The target is an HxlR family transcriptional regulator from the Terrabacteria group, with this sequence: MATIHELSGLPADVYSAKCPTREVLDTIAGKWTVLIVDALAEGTLRYTDLRRRIDGISQKMLTQTLRQLETDGFVERTVYPTVPPRVEYALTDLGASLREPITALREWIETNINRIEDARRRTA

The starting design is a 63-residue minibinder: MTREEKIKLVRKFFEKLKKEIENNPDYKKYEDAYDYFWIVLMDTDDDEELDIAFEVMKEIFKQ

Predicted structure:
Amino acid sequence: MATIHELSGLPADVYSAKCPTREVLDTIAGKWTVLIVDALAEGTLRYTDLRRRIDGISQKMLTQTLRQLETDGFVERTVYPTVPPRVEYALTDLGASLREPITALREWIETNINRIEDARRRTA
Amino acid sequence: MTREEKIKLVRKFFEKLKKEIENNPDYKKYEDAYDYFWIVLMDTDDDEELDIAFEVMKEIFKQ
Repeated sequence: MATIHELSGLPADVYSAKCPTREVLDTIAGKWTVLIVDALAEGTLRYTDLRRRIDGISQKMLTQTLRQLETDGFVERTVYPTVPPRVEYALTDLGASLREPITALREWIETNINRIEDARRRTA
Repeated sequence: MTREEKIKLVRKFFEKLKKEIENNPDYKKYEDAYDYFWIVLMDTDDDEELDIAFEVMKEIFKQ
């Protein structure tokens, strides 16, 4: 006899819109997350370095993404309130553990992008 | 000074920094400060963080 949790797959069900796993997946799968994790892979960077390195990101999107990553425990923020002040970011141990899956996803995309573009042209 | 008054002064100073950078895009020594105040103003729900930013602003303004 199955319980309602076993039948529905709640609460650990990535197919449920309200599952915490789904929310984390949404954060991790964002393109800015991939770029930020890649940029921080070799060490601590200033906010300004991230803004310059990640082509096309707005300050609003960079700040919002970094805040979400900090909230989820993937990055640490350090503020130096000197004159002049600066802000630095680094991956946590948990954030560093994302490097392998993110790299695998990026490499798959790079390998298959021509096939994806060909399919898009047939559907257009 | 109220929280709201501190935010208004920090924002006014931030807009001044923004104009300095826009008028001279190679003015790199201010970029870290510009980004710092942007971050504080985006989500300043921490009174200690706001107080620190306000003091940093005052130190920069003295120069």

Every structure and every effect on binding described here comes from computation, not from measurement.

The binder lies against the target mainly through its second helix. Its Glu31, Asp32 and Asp35 pair with the target's Arg52, Arg46 and Arg51, respectively, and Asp43, just past the helix, pairs with target Arg67. Binder Tyr36 and the third helix cover a nonpolar strand and loop running from target Val79 to Val87. Each variant is compared with the running best, initially this design, and substituted residues always belong to the binder.

The first variant combines Glu31Phe with Asp43Tyr. Glu31 packs on target Thr48 besides pairing with Arg52, and Asp43 is the loop partner of target Arg67. Predicted binding is weaker. No reliable pose emerges, plausibly because aromatic rings cannot replace the charge pairing.

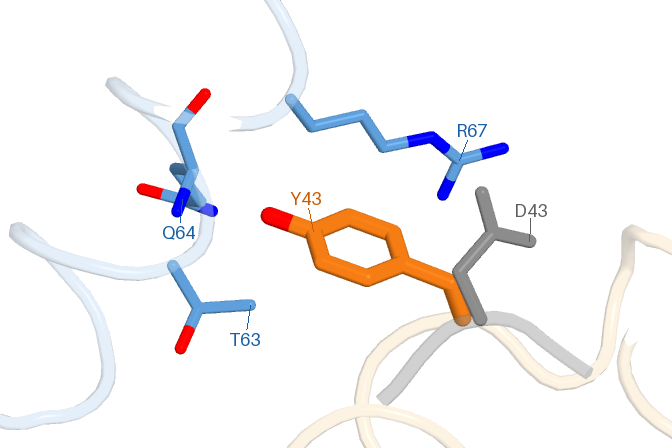
Asp43Tyr beside target Thr63, Gln64 and Arg67, with the old side chain in gray, the new one in orange and target residues in blue. These views use one predicted model apiece and draw its polar contacts as dashes; the text follows the consensus of the predictions, so the two can differ.

Ile39Tyr comes next, with Ala53Ser. Ile39 rests on target Tyr47 and Val87, while Ala53, in the third helix, has no lasting target contact. The modelled interface deteriorates sharply. The binder's placement becomes uncertain, so contacts cannot show which substitution is responsible.

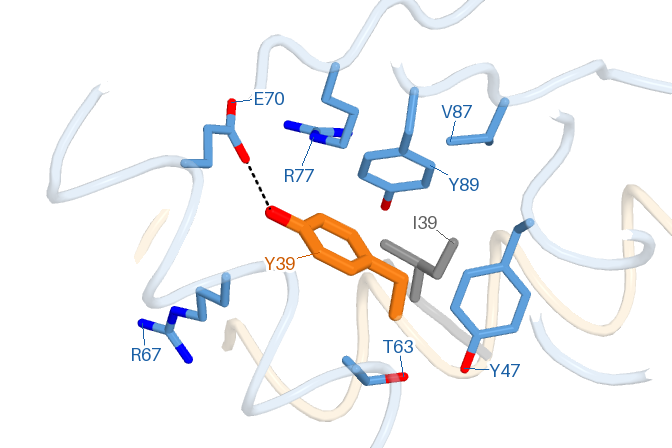
Ile39Tyr among target Tyr47, Arg67, Glu70, Arg77 and Val87.

Glu31Leu and Asp32His replace neighbouring acids, the partners of target Arg52 and Arg46 that both also touch Thr48. The pair is predicted to impair binding severely. There is no dependable pose, and losing negative charge beside these arginines is a likely cause.

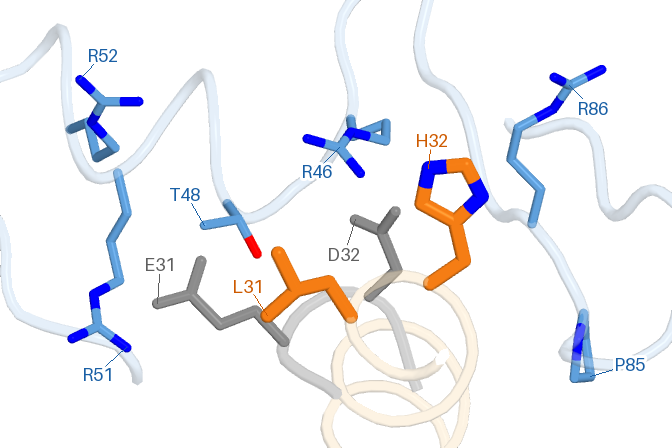
Glu31Leu and Asp32His near target Arg46, Thr48, Arg51 and Arg52.

Ile21Leu alters a first-helix residue with no steady target contact, and Ile39Tyr again replaces the isoleucine on target Tyr47 and Val87. Predicted binding is much stronger, and this variant becomes the running best. Leu21 packs on target Gln59, while Tyr39 packs on target Arg67 and Arg77 and hydrogen-bonds to Glu70. Tyrosine seems suited to this charged patch, offering a ring for the arginines and a hydroxyl for the glutamate.

The binder also settles differently: its Glu31 now pairs with target Arg51, its Asp35 with target Arg77, and its Tyr30 reaches target Pro84. Since Ile39Tyr fared badly alongside Ala53Ser, the gain belongs to the combination and cannot be assigned to tyrosine alone.

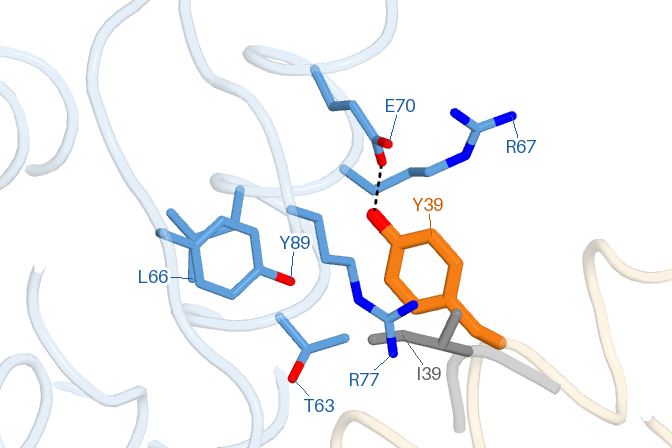
Ile39Tyr near target Arg67, Glu70 and Arg77, with the earlier binder laid onto the variant's pose.

On this background, Tyr30Phe takes the hydroxyl from the loop residue on target Pro84, and Glu31Phe replaces the partner of target Arg51. The modelled interface deteriorates greatly. No trustworthy pose remains; the missing salt bridge may be to blame, although the hydroxyl could matter too.

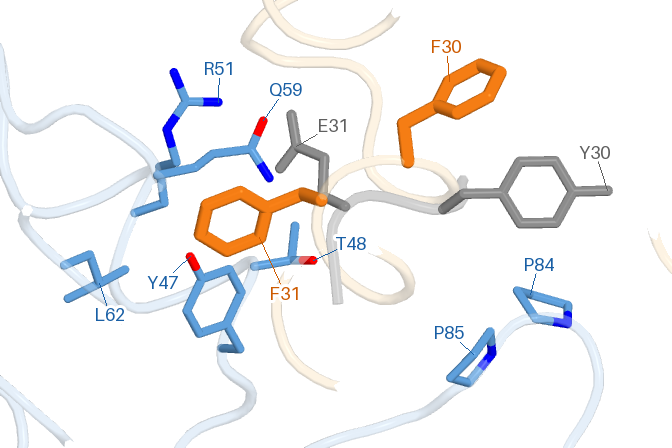
Tyr30Phe and Glu31Phe near target Thr48, Arg51 and Pro84, with the variant laid onto the earlier pose.

Asp32Thr is tried with Asp35Val. Asp32 pairs with target Arg46 and hydrogen-bonds to the backbone of Thr48 and Val87. Asp35, besides its salt bridge, hydrogen-bonds to target Thr63 and Tyr89. Predicted binding is far weaker. The complex is poorly defined, probably because neither replacement can sustain a network built on carboxylates.

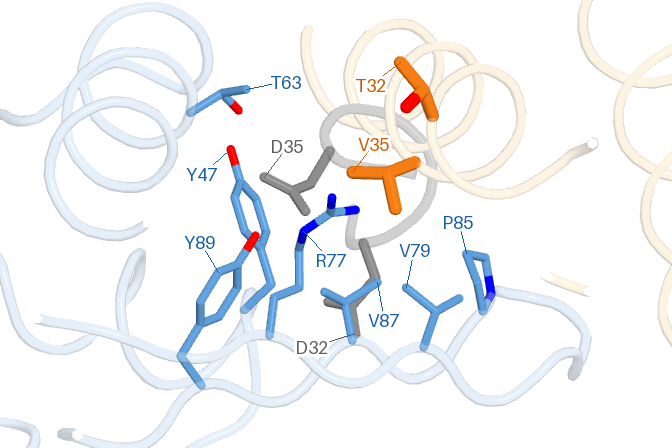
Asp32Thr and Asp35Val among target Thr48, Thr63, Arg77, Val87 and Tyr89.

Tyr30Asp puts an acid in place of the ring on target Pro84, and Tyr39Phe removes the hydroxyl that bonds to target Glu70. Together they are predicted to impair binding heavily. The pose is unresolved, and either lost contact could account for that.

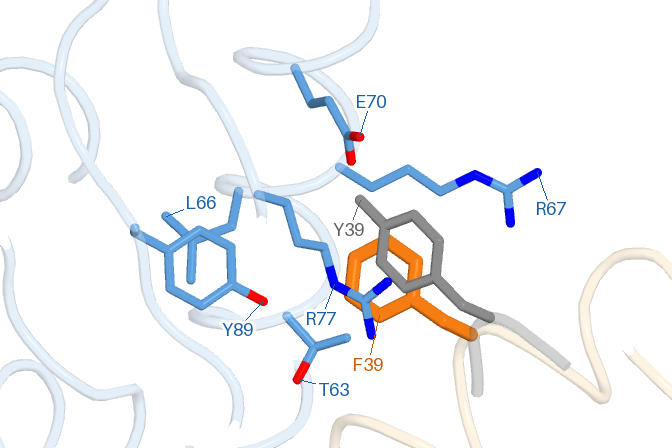
Tyr39Phe beside target Arg67, Glu70 and Arg77.

Glu22Met changes a first-helix position with no regular target contact, while Asp32Glu lengthens the acid held by target Arg46 and the nearby backbone. The modelled interface suffers badly. No convincing pose is found even though position 32 keeps its charge, which suggests that aspartate's short reach matters, unless Met22 is responsible.

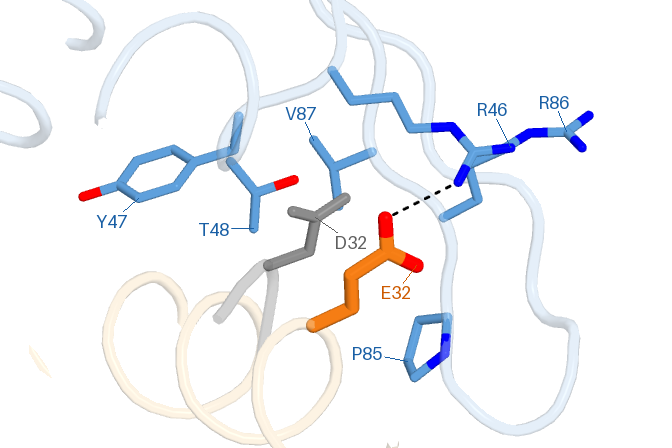
Asp32Glu near target Arg46, Thr48 and Val87.

Tyr34Phe and Tyr36Phe each remove a hydroxyl. Tyr34 lies on target Gln59, Lys60 and Thr63, and Tyr36 on target Val79, Pro81 and Pro85. Predicted binding falls steeply. The binder has no clear placement, which the earlier contacts do not explain, since both rings are kept.

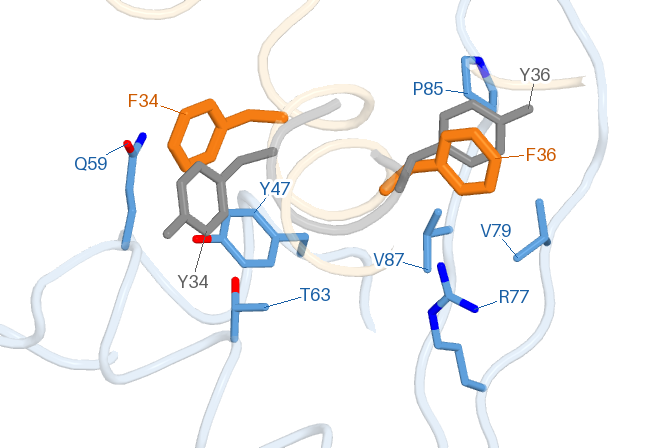
Tyr34Phe and Tyr36Phe near target Gln59, Thr63, Val79 and Pro85.

Glu31Ser shortens the partner of target Arg51, and Tyr34Trp enlarges the ring on target Gln59, Lys60 and Thr63. This variant is predicted to impair binding greatly. Its pose is unreliable, perhaps because of the lost charge, the added bulk or both.

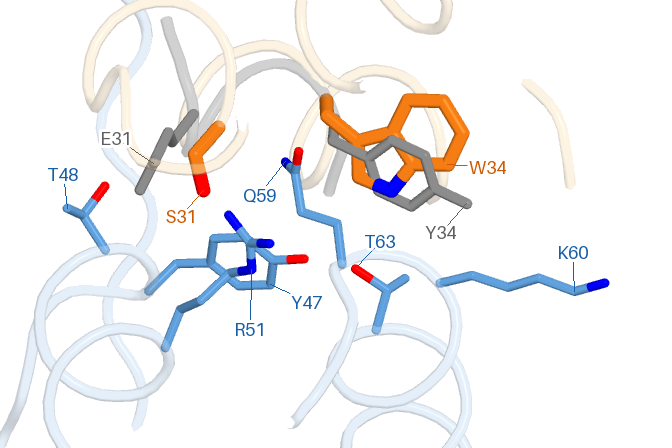
Glu31Ser and Tyr34Trp near target Arg51, Gln59 and Lys60, with the variant laid onto the earlier pose.

Ala33Arg and Ile52Met change residues that touch target Pro85 and Pro81, respectively. The modelled interface is much poorer. No pose can be trusted, but a long cation is plausibly a bad match for a nonpolar loop on an arginine-rich surface.

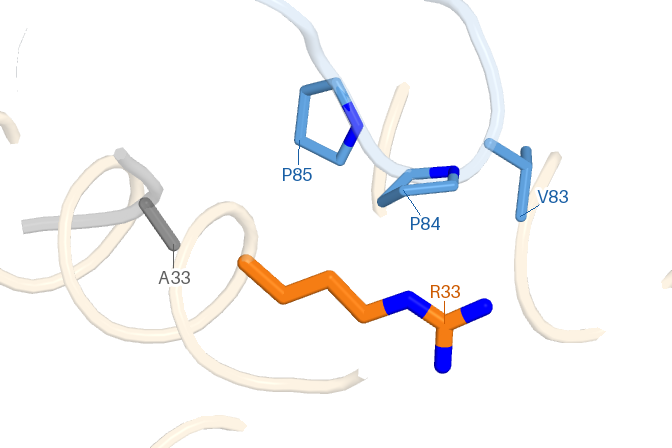
Ala33Arg beside target Val83, Pro84 and Pro85.

Tyr36Ile replaces the ring on target Val79, Pro81 and Pro85, and Glu55Lys reverses a third-helix charge with no stable target contact. The pair is predicted to improve binding, and both substitutions join the running best. Ile36 packs on target Val79, Pro85 and Val87, and binder Lys29 now touches target Pro84. A compact, branched side chain may fit between the valines better than a ring. Lys55 makes no steady contact, but an indirect contribution remains possible.

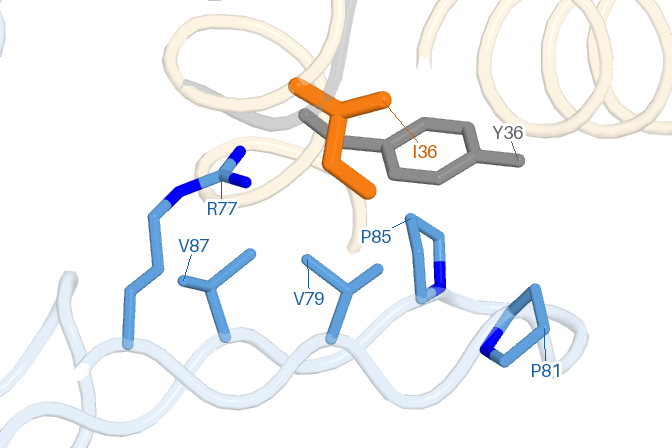
Tyr36Ile among target Val79, Pro81, Pro85 and Val87.

Tyr34Phe returns, this time with Ile60Ala. Tyr34 now rests on target Gln59 and Lys60, while Ile60 only grazes target Pro85. Predicted binding is much weaker. Neither new residue keeps a steady target contact. Both variants containing Phe34 fare poorly, hinting that the hydroxyl matters, though neither tests it alone.

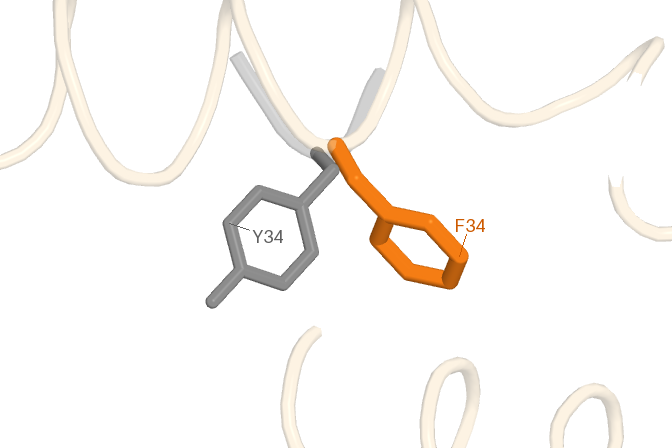
Tyr34Phe, with the earlier binder laid onto the variant's pose and no target residue within drawing range.

Lys29Gln and Tyr30Leu alter the loop residues that pack on target Pro84. The modelled interface deteriorates markedly. The pose is again uncertain, and the proline may be better served by the original lysine and tyrosine.

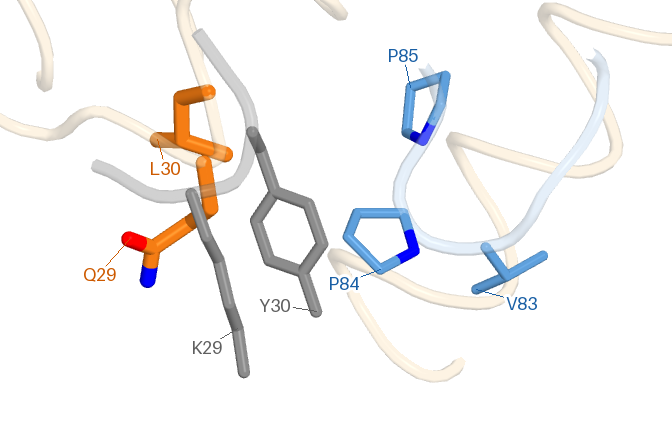
Lys29Gln and Tyr30Leu beside target Val83, Pro84 and Pro85.

Trp38Gln replaces a large ring lying on target Lys60, Thr63 and Gln64, while Met57Ala trims a third-helix residue with no persistent target contact. Predicted binding is stronger, and the running best takes on both. Gln38 still packs on target Lys60 and Thr63 and adds a hydrogen bond to the Lys60 backbone. An amide plausibly suits this polar helix surface, although Ala57 may share the credit.

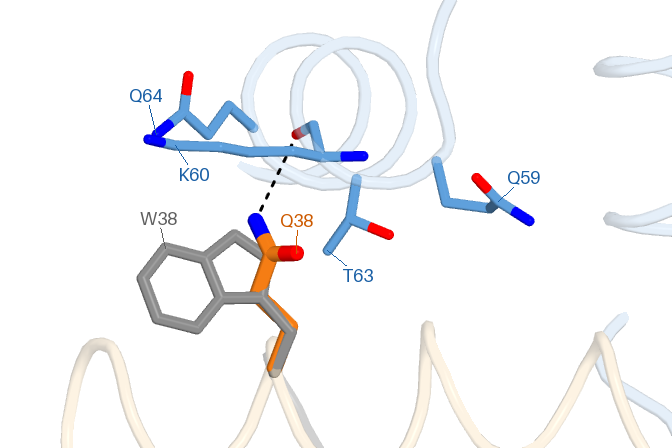
Trp38Gln near target Lys60, Thr63 and Gln64.

Tyr34Gln replaces the ring on target Gln59 and Lys60, and Ile36Glu puts a charge where isoleucine meets target Val79, Pro85 and Val87. These substitutions are predicted to impair binding severely. Gln34 has no steady contact, and Glu36 instead pairs with target Arg46 and packs on Tyr47 and Arg86. Binder Glu31 loses its hydrogen bonds to target Thr48 and Gln59. The new salt bridge apparently cannot repay these losses.

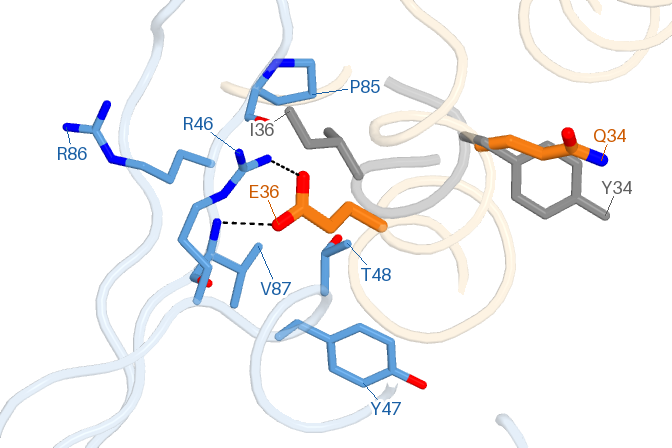
Tyr34Gln and Ile36Glu near target Arg46, Tyr47 and Arg86, with the earlier binder laid onto the variant's pose.

The best design overall carries Ile21Leu, Tyr36Ile, Trp38Gln, Ile39Tyr, Glu55Lys and Met57Ala. Its modelled interface is well defined, and its predicted binding is far stronger than at the start. Its sequence is: MTREEKIKLVRKFFEKLKKELENNPDYKKYEDAYDIFQYVLMDTDDDEELDIAFKVAKEIFKQ

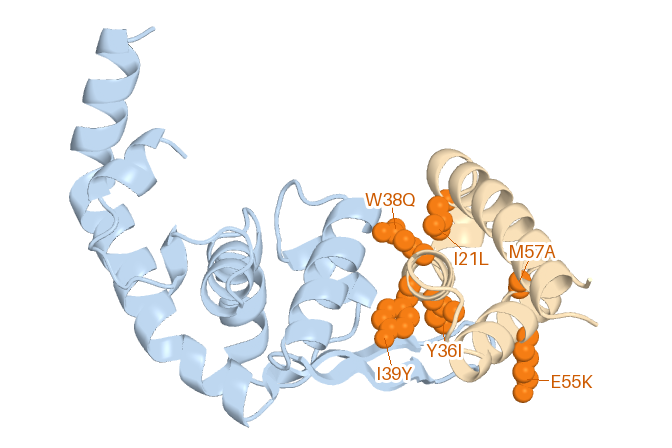
The final complex, with the target in pale blue, the binder in pale orange and side chains that differ from the start as orange spheres.

Because substitutions came in pairs, lessons about single positions remain inferences. The predictions favor a second helix anchored by acids: Glu31 for target Arg51, a short Asp32 for target Arg46 and the adjacent backbone, and Asp35 for target Arg77, Thr63 and Tyr89. They favor tyrosine at 34 against target Gln59 and Lys60, and at 39, in the company of Leu21, against target Arg67, Glu70 and Arg77. Position 36 does best with a branched hydrophobic side chain for the target's valines, and position 38 with a polar amide near the target's Lys60 backbone. Binder Lys29, Tyr30, Val56 and Glu59 cover the target's proline-rich loop, and Asp43 and Glu49 add outlying salt bridges.

The predictions argue against neutralizing the anchoring acids, lengthening Asp32, replacing Tyr30 or Tyr34, removing the hydroxyl of Tyr39, or placing a charge at binder position 33 or 36, facing the target's nonpolar patch.